# Nanobody substitutions against a DnaA N-terminal domain-containing protein

The target is a DnaA N-terminal domain-containing protein from Bacillaceae.

Target sequence: MSQIWTSVKERLREEMEKQSYKTWIENTLAAINEDDLIIYCDNEFQRDWLEKQYIDLIFHTVKVITGQTYEIYFEVKSKDSLIGSVDDMDTLRKKVTDLEKSMKALEERLRRLEGTGSSTH

Starting nanobody, numbered sequentially rather than by an antibody scheme: EVQLVESGGGLVQAGGSLRLSCAASGFTVSGNSMGWYRQAPGKQRVVVASILSSGTTLYPDSVKGRFTISRDNAKNTVYLQMNSLKPEDTAVYYCAKADPSYGDYIHWGQGTQVTVSS

This is the structural model for those sequences.
């Protein structure tokens, strides 16, 4: 459970319109893995909307709260929680597969950055 | 080519005010998230203000209420108004252009020294 995400959500509540916060942020969870912050959404529409419309606000809010830079990823919650639930092996395997897909997407974004990284001056 | 040139630093007594400027070229400030960072001797560079492309401003608690980031899109310039300055605000202040898709800030200025005497 990320205590950082609790603090960030409190600040986002202050910065966003009340209805927008309730619609897009309130029900989210997050986990931290080293320098990665993974935000869990209820469905693909919420995930895609957060990634397109709120990533900038979320990134900078995390930075001012923590003083650190995190790579931000958005994922859809499985029906079974990643934290604390009794899950069968098939559910856990599906979650691992979903995380691997997220890692491959990150690797592709990094390769694109490194392929264009010499243009970062 | 992106360039950021900070100015407005100097020596000021505690309780005083300074306004820093960051002249940007090679991109438009209005379309980007911009920030001010500071680095005190022997310490890491830390964010003290952000202004998002939306116009939303964000501050860490250490400077909230004392520092104000703003921009003038016609001059392609970002400002940091620093009020009620304290000796612990002494640092080199850097303007930065952010790109969250690639992690941390990509471009930095040369910095401007702010020294707050007691």
């Amino acid at each position: 459970m990320s205590q950082i995400w609790t603090s960030v959500k409190e600040r986002l509540r202050e910065e966003m319109e009340k209805q927008s916060y309730k619609t897009w942020i309130e029900n989210t969870l997050a986990a931290i893995n080293e320098d990665d912050l993974i935000i869990y959404c209820d469905n693909e529409f919420q995930r895609d909307w957060l990634e397109k419309q709120y990533i900038d606000l979320i990134f900078h809010t995390v930075k001012v709260i923590t003083g650190q830079t995190y790579e931000i990823y958005f994922e859809v919650k499985s029906k079974d929680s990643l934290i604390g639930s009794v899950d069968d092996m098939d559910t856990l395997r599906k979650k691992v597969t979903d995380l691997e897909k997220s890692m491959k997407a990150l690797e592709e974004r990094l390769r694109r950055l490194e392929g264009t990284g010499s243009s970062t001056h | 080519e992106v360039q950021l040139v900070e100015s407005g630093g100097g020596l000021v007594q505690a309780g005083g005010s300074l306004r820093l400027s960051c002249a940007a070229s090679g991109f438009t400030v209005s379309g980007n998230s911009m920030g001010w960072y500071r680095q005190a001797p022997g310490k890491q560079r830390v964010v003290v203000a952000s202004i998002l492309s939306s116009g939303t401003t964000l501050y860490p608690d250490s400077v909230k209420g004392r520092f104000t980031i703003s921009r003038d899109n016609a001059k392609n310039t970002v400002y940091l108004q620093m009020n009620s300055l304290k000796p612990e605000d002494t640092a080199v202040y850097y303007c930065a252009k952010a790109d969250p898709s690639y992690g941390d800030y990509i471009h930095w200025g040369q910095g401007t020294q702010v020294t707050v005497s007691s």

All structures and binding effects described here are computed predictions, not experimental measurements.

## Step 1: p.Ser53Asp

The CDR2 substitution p.Ser53Asp is predicted to diminish binding greatly, so the starting design is retained. Binder Ser53 only grazes target Asp56, and with aspartate in its place the nanobody cannot be positioned reliably. Repulsion between the neighbouring carboxylates is a plausible cause.

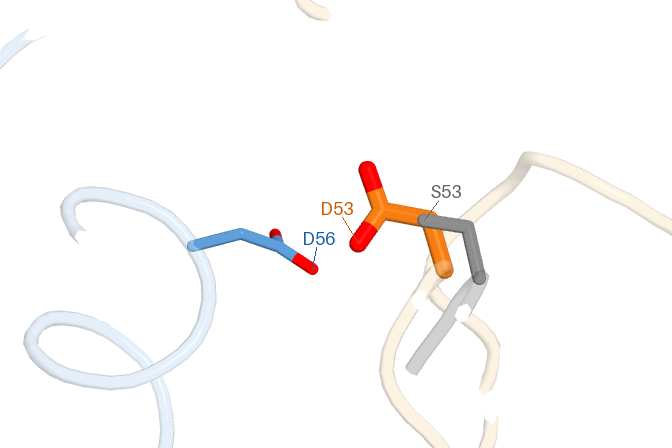
The p.Ser53Asp variant is overlaid on the earlier pose, with the old side chain in gray, the new one in orange and target Asp56 in blue. These views use one predicted model apiece and draw its polar contacts as dashes; some don't hold up in repeat predictions, and the text doesn't count them.

## Step 2: p.Gly103His

In CDR3, p.Gly103His gives a large predicted gain and is carried forward. Glycine merely brushes target Phe59, Thr69 and Glu71. Histidine rests against target Ile55, Asp56 and Phe59, hydrogen-bonds to Asp56 and makes a backbone hydrogen bond with His60. Its ring seems to suit this helical patch by covering nonpolar surface while offering a polar partner to the acid.

The pose also shifts: binder Asp104 gains contact with target Phe59, while binder Ser33 loses its packing against target His60.

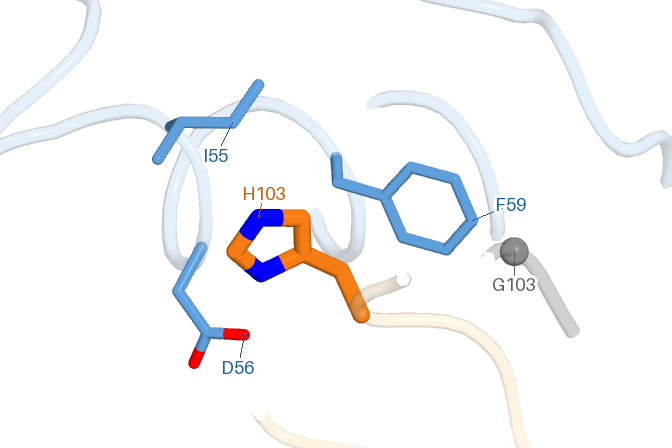
The p.Gly103His site is shown with target Ile55, Asp56 and Phe59, with the old binder overlaid on the new pose.

## Step 3: p.Ile106Thr

With p.Ile106Thr in CDR3, the nanobody is predicted to bind better and becomes the best design so far. Neither side chain touches the target consistently. Binder Ser33 regains its contact with target His60, which suggests an indirect effect, but no contact at position 106 explains the result.

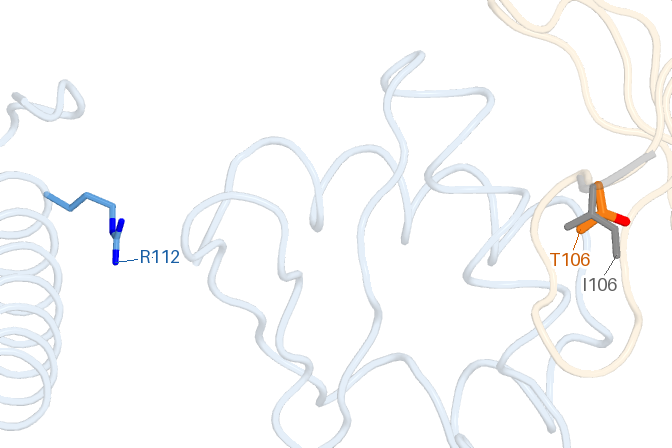
The p.Ile106Thr site is shown with target Arg112.

## Step 4: p.His103Tyr

The substitution p.His103Tyr brings a large predicted loss, and histidine stays in CDR3. Tyrosine still lies against target Ile55 and Phe59, but gives up the packing and hydrogen bond with Asp56, along with the backbone hydrogen bond to His60. An aromatic ring alone appears insufficient: histidine's smaller size and ring nitrogens probably fit this site more closely.

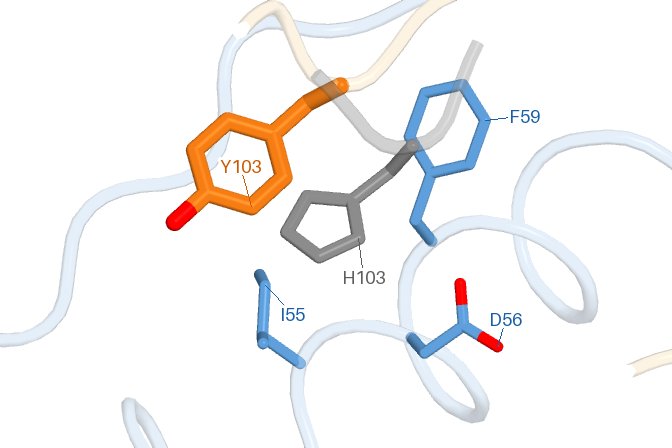
The p.His103Tyr site is shown with target Ile55, Asp56 and Phe59.

## Step 5: p.Leu52His

The CDR2 variant p.Leu52His is predicted to bind far worse and is dropped. Binder Leu52 sits against target Leu57 and His60, whereas the histidine variant has no dependable placement. A flat, polar ring may be a poor replacement for a branched hydrocarbon beside the target's leucine.

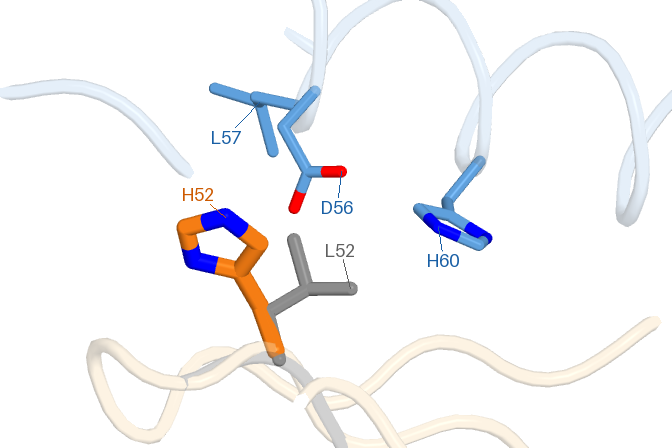
The p.Leu52His variant is overlaid on the earlier pose beside target Asp56, Leu57 and His60.

## Step 6: p.Leu58Phe and p.Asp104Glu

Together, p.Leu58Phe in CDR2 and p.Asp104Glu in CDR3 are predicted to diminish binding sharply, and neither is kept. In the best design so far, binder Leu58 nestles among target Glu15, His60 and Val64, while binder Asp104 touches target Phe59 and forms a salt bridge with Lys63.

The variant yields no trustworthy pose. Phenylalanine may crowd its site, or the longer glutamate may misplace the charge, but their effects cannot be separated.

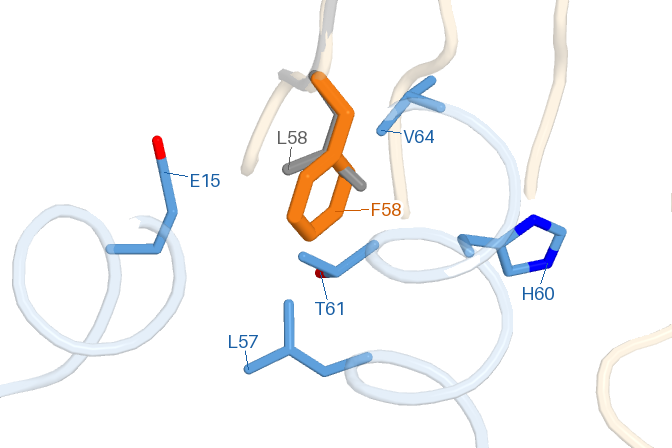
The p.Leu58Phe site is overlaid on the earlier pose with target Glu15, Leu57, His60, Thr61 and Val64.

## Step 7: p.Leu52Tyr and p.Thr56Asn

Pairing p.Leu52Tyr with p.Thr56Asn in CDR2 produces a large predicted loss, so both are discarded. Beforehand, binder Leu52 meets target Leu57 and His60, and binder Thr56 leans on target Glu15. Afterwards, the binding arrangement is uncertain. A poorly fitting ring at position 52 would agree with step 5, although the asparagine could also contribute.

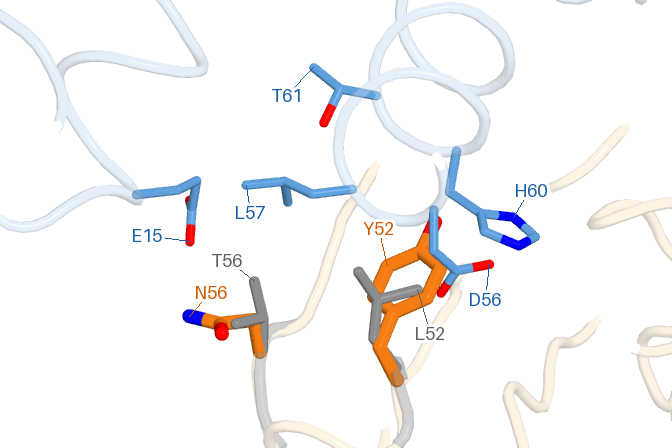
The variant with p.Leu52Tyr and p.Thr56Asn is overlaid on the earlier pose with target Glu15, Asp56, Leu57, His60 and Thr61.

## Step 8: p.Gly31Thr

In CDR1, p.Gly31Thr leaves predicted binding about the same and is not adopted. Neither glycine nor threonine makes lasting contact with the target, so the added side chain apparently has nothing to engage.

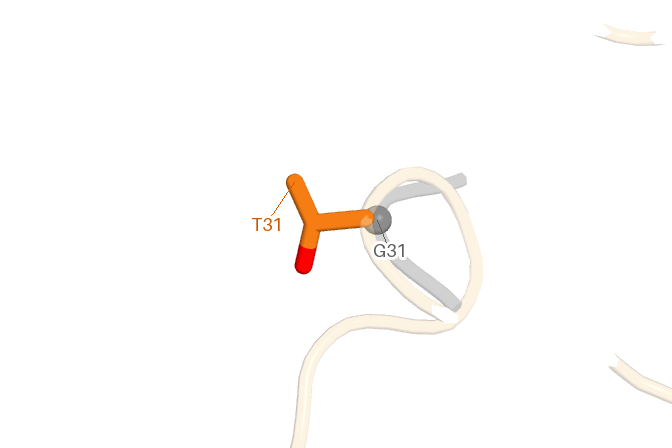
The p.Gly31Thr site is shown, with no target residue near enough to draw.

## Step 9: p.Leu58Asn

On its own, p.Leu58Asn is predicted to diminish binding greatly, and leucine remains in CDR2. Leucine contacts target Glu15, His60 and Val64, while the asparagine variant cannot be placed with confidence. The polar amide probably cannot reproduce that nonpolar fit. Step 6 is compatible with a need for leucine's shape as well, though it does not isolate this position.

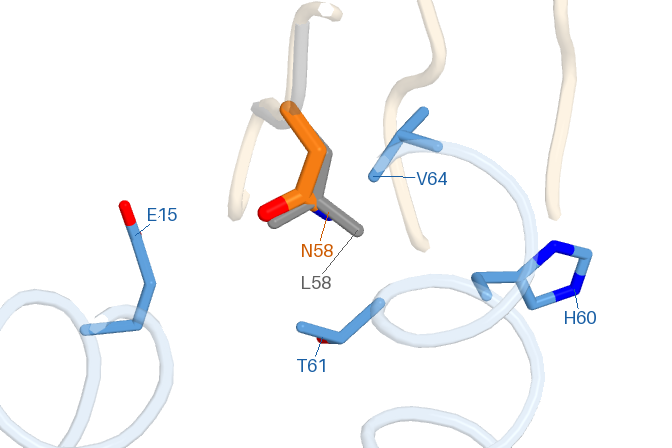
The p.Leu58Asn variant is overlaid on the earlier pose with target Glu15, His60, Thr61 and Val64.

## Step 10: p.Ser33Thr and p.Tyr102Thr

Combining p.Ser33Thr in CDR1 with p.Tyr102Thr in CDR3 is predicted to boost binding, and both join the best design so far. Like serine, binder Thr33 hydrogen-bonds to target Asp56 and rests against His60. Binder Thr102 lightly touches target Phe59, whereas tyrosine has no persistent contact.

The extra methyl group at position 33 may steady the hydroxyl, or a smaller residue at 102 may suit the loop. Neither substitution can be credited alone.

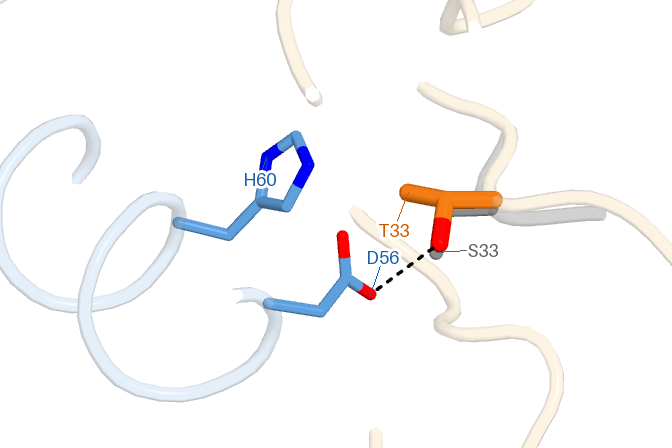
The p.Ser33Thr site is shown with target Asp56 and His60.

## Step 11: p.Leu52Met and p.Ser54Asp

The nanobody carrying p.Leu52Met and p.Ser54Asp in CDR2 is predicted to bind worse and is set aside. Methionine keeps leucine's contact with target Leu57 but trades His60 for Asp56. Binder position 54 has no regular contact in either form, and binder Asp104 gains a hydrogen bond to target Thr69.

The loss may reflect the altered packing, or extra negative charge in a loop facing target Asp56. This step cannot distinguish the two.

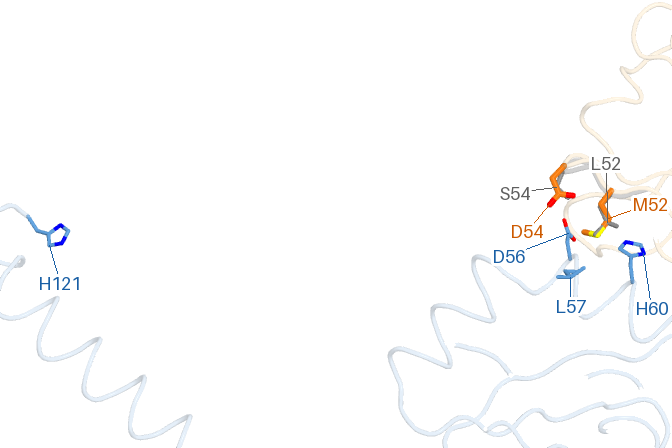
The p.Leu52Met and p.Ser54Asp sites are shown with target Asp56, Leu57, His60 and His121.

## Step 12: p.Gly31Thr

Tried again, now alongside binder Thr33 and Thr102, p.Gly31Thr is predicted to be roughly neutral. Glycine is retained. As in step 8, neither residue at this CDR1 position engages the target steadily.

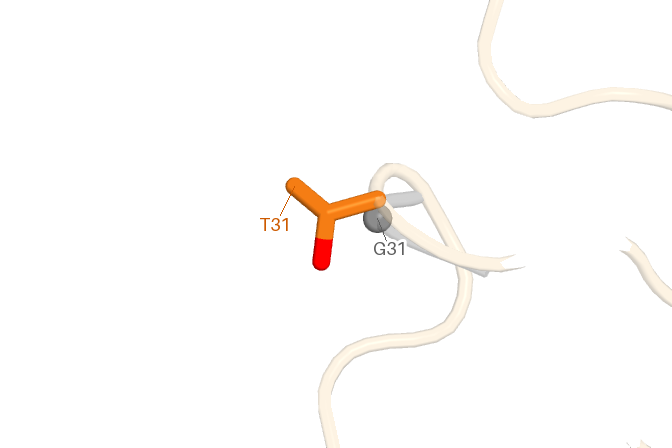
The p.Gly31Thr site is shown, with no target residue within drawing range.

## Step 13: p.Ser101Gly

Predicted binding is essentially unchanged by p.Ser101Gly, which is not carried forward. This CDR3 position lacks a stable target contact before and after, suggesting that the serine hydroxyl adds little to the interface.

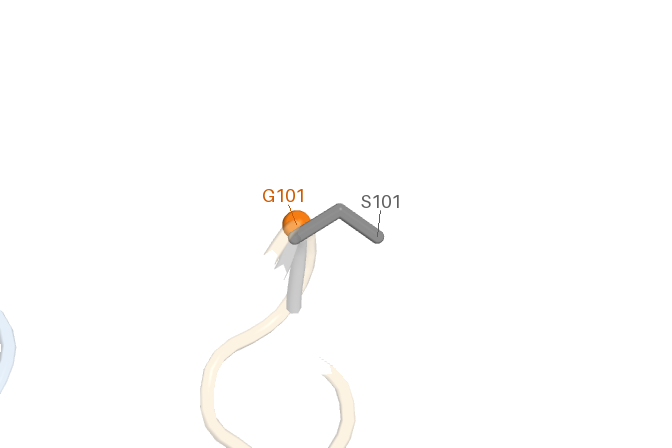
The p.Ser101Gly site is shown, with no target residue close enough to include.

## Step 14: p.Gly55Asn

The CDR2 variant p.Gly55Asn is predicted to bind about as well as the best design so far, which keeps its glycine. Neither residue holds a contact with the target, and the loop appears to accommodate the amide without benefit.

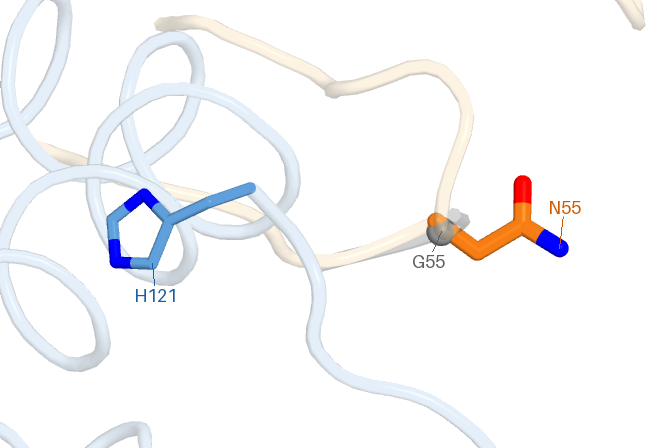
The p.Gly55Asn site is shown with target His121.

## Step 15: p.Ser54His

With p.Ser54His in CDR2, there is no clear predicted gain or loss, so serine stays. Neither side chain settles against the target. That may explain why histidine is tolerated here but not at binder position 52, which lies in the interface.

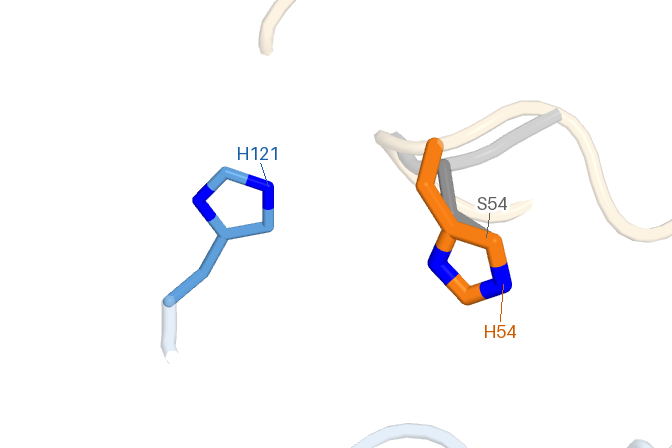
The p.Ser54His site is shown with target His121.

## Step 16: p.Tyr59Lys

The CDR2 substitution p.Tyr59Lys leaves predicted binding about level and is not kept. Both residues make a backbone hydrogen bond with target Arg11, an interaction that need not depend on the binder's side chain. Binder Lys64 loses both its like-charge proximity to target Arg11 and its salt bridge with target Glu14, changes that may offset each other.

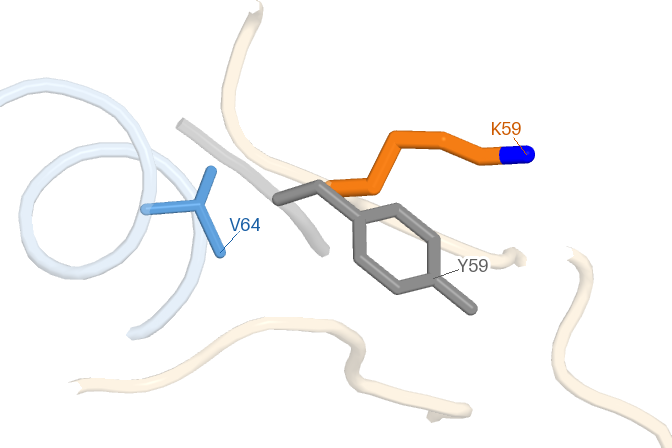
The p.Tyr59Lys site is shown with target Val64.

## The best design overall

The design from step 10 is the overall best, carrying p.Ser33Thr, p.Tyr102Thr, p.Gly103His and p.Ile106Thr. It is predicted to bind far better than the start, and its interface is modelled with confidence.

Final sequence: EVQLVESGGGLVQAGGSLRLSCAASGFTVSGNTMGWYRQAPGKQRVVVASILSSGTTLYPDSVKGRFTISRDNAKNTVYLQMNSLKPEDTAVYYCAKADPSTHDYTHWGQGTQVTVSS

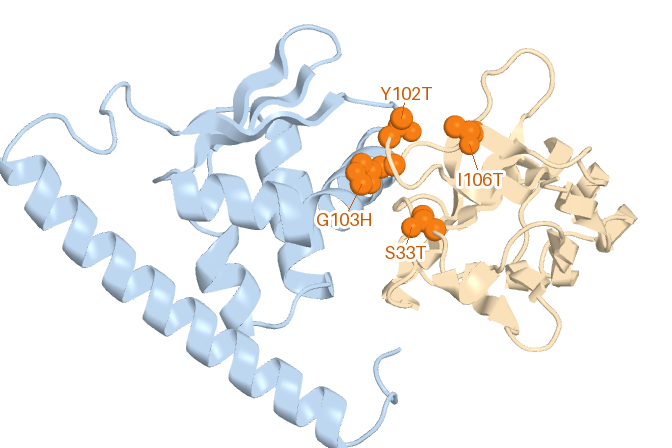
The whole final complex is shown with the target in pale blue, the binder in pale orange and the side chains that differ from the start as orange spheres.

## What this target wants from a binder

The predictions favor a binder that covers the target's helical surface from Ile55 to Val64 and reaches Arg11, Glu14 and Glu15. Histidine at binder position 103 is the clearest preference, probably because it combines packing against target Ile55 and Phe59 with hydrogen bonding to Asp56. Leucines at binder positions 52 and 58 supply branched, nonpolar contacts around target Leu57, His60 and Val64.

A small hydroxyl side chain at binder position 33 also partners target Asp56, though threonine's predicted benefit there is seen only together with binder Thr102. Binder Thr106 is favored despite lacking a steady contact. Binder Asp61, Lys64 and Asp104 form salt bridges with target Arg11, Glu14 and Lys63, respectively, and binder Val47, Pro60 and Tyr105 add packing. None of these salt-bridging or supporting positions is varied alone.

The predictions argue against aspartate at binder position 53, histidine at 52, asparagine at 58, and glycine or tyrosine at 103. Tyrosine or methionine at 52, aspartate at 54, asparagine at 56, phenylalanine at 58 and glutamate at 104 warrant caution, but fare poorly only as members of untangled-by-no-single-variant pairs. The single substitutions tried at binder positions 31, 54, 55, 59 and 101 make little predicted difference.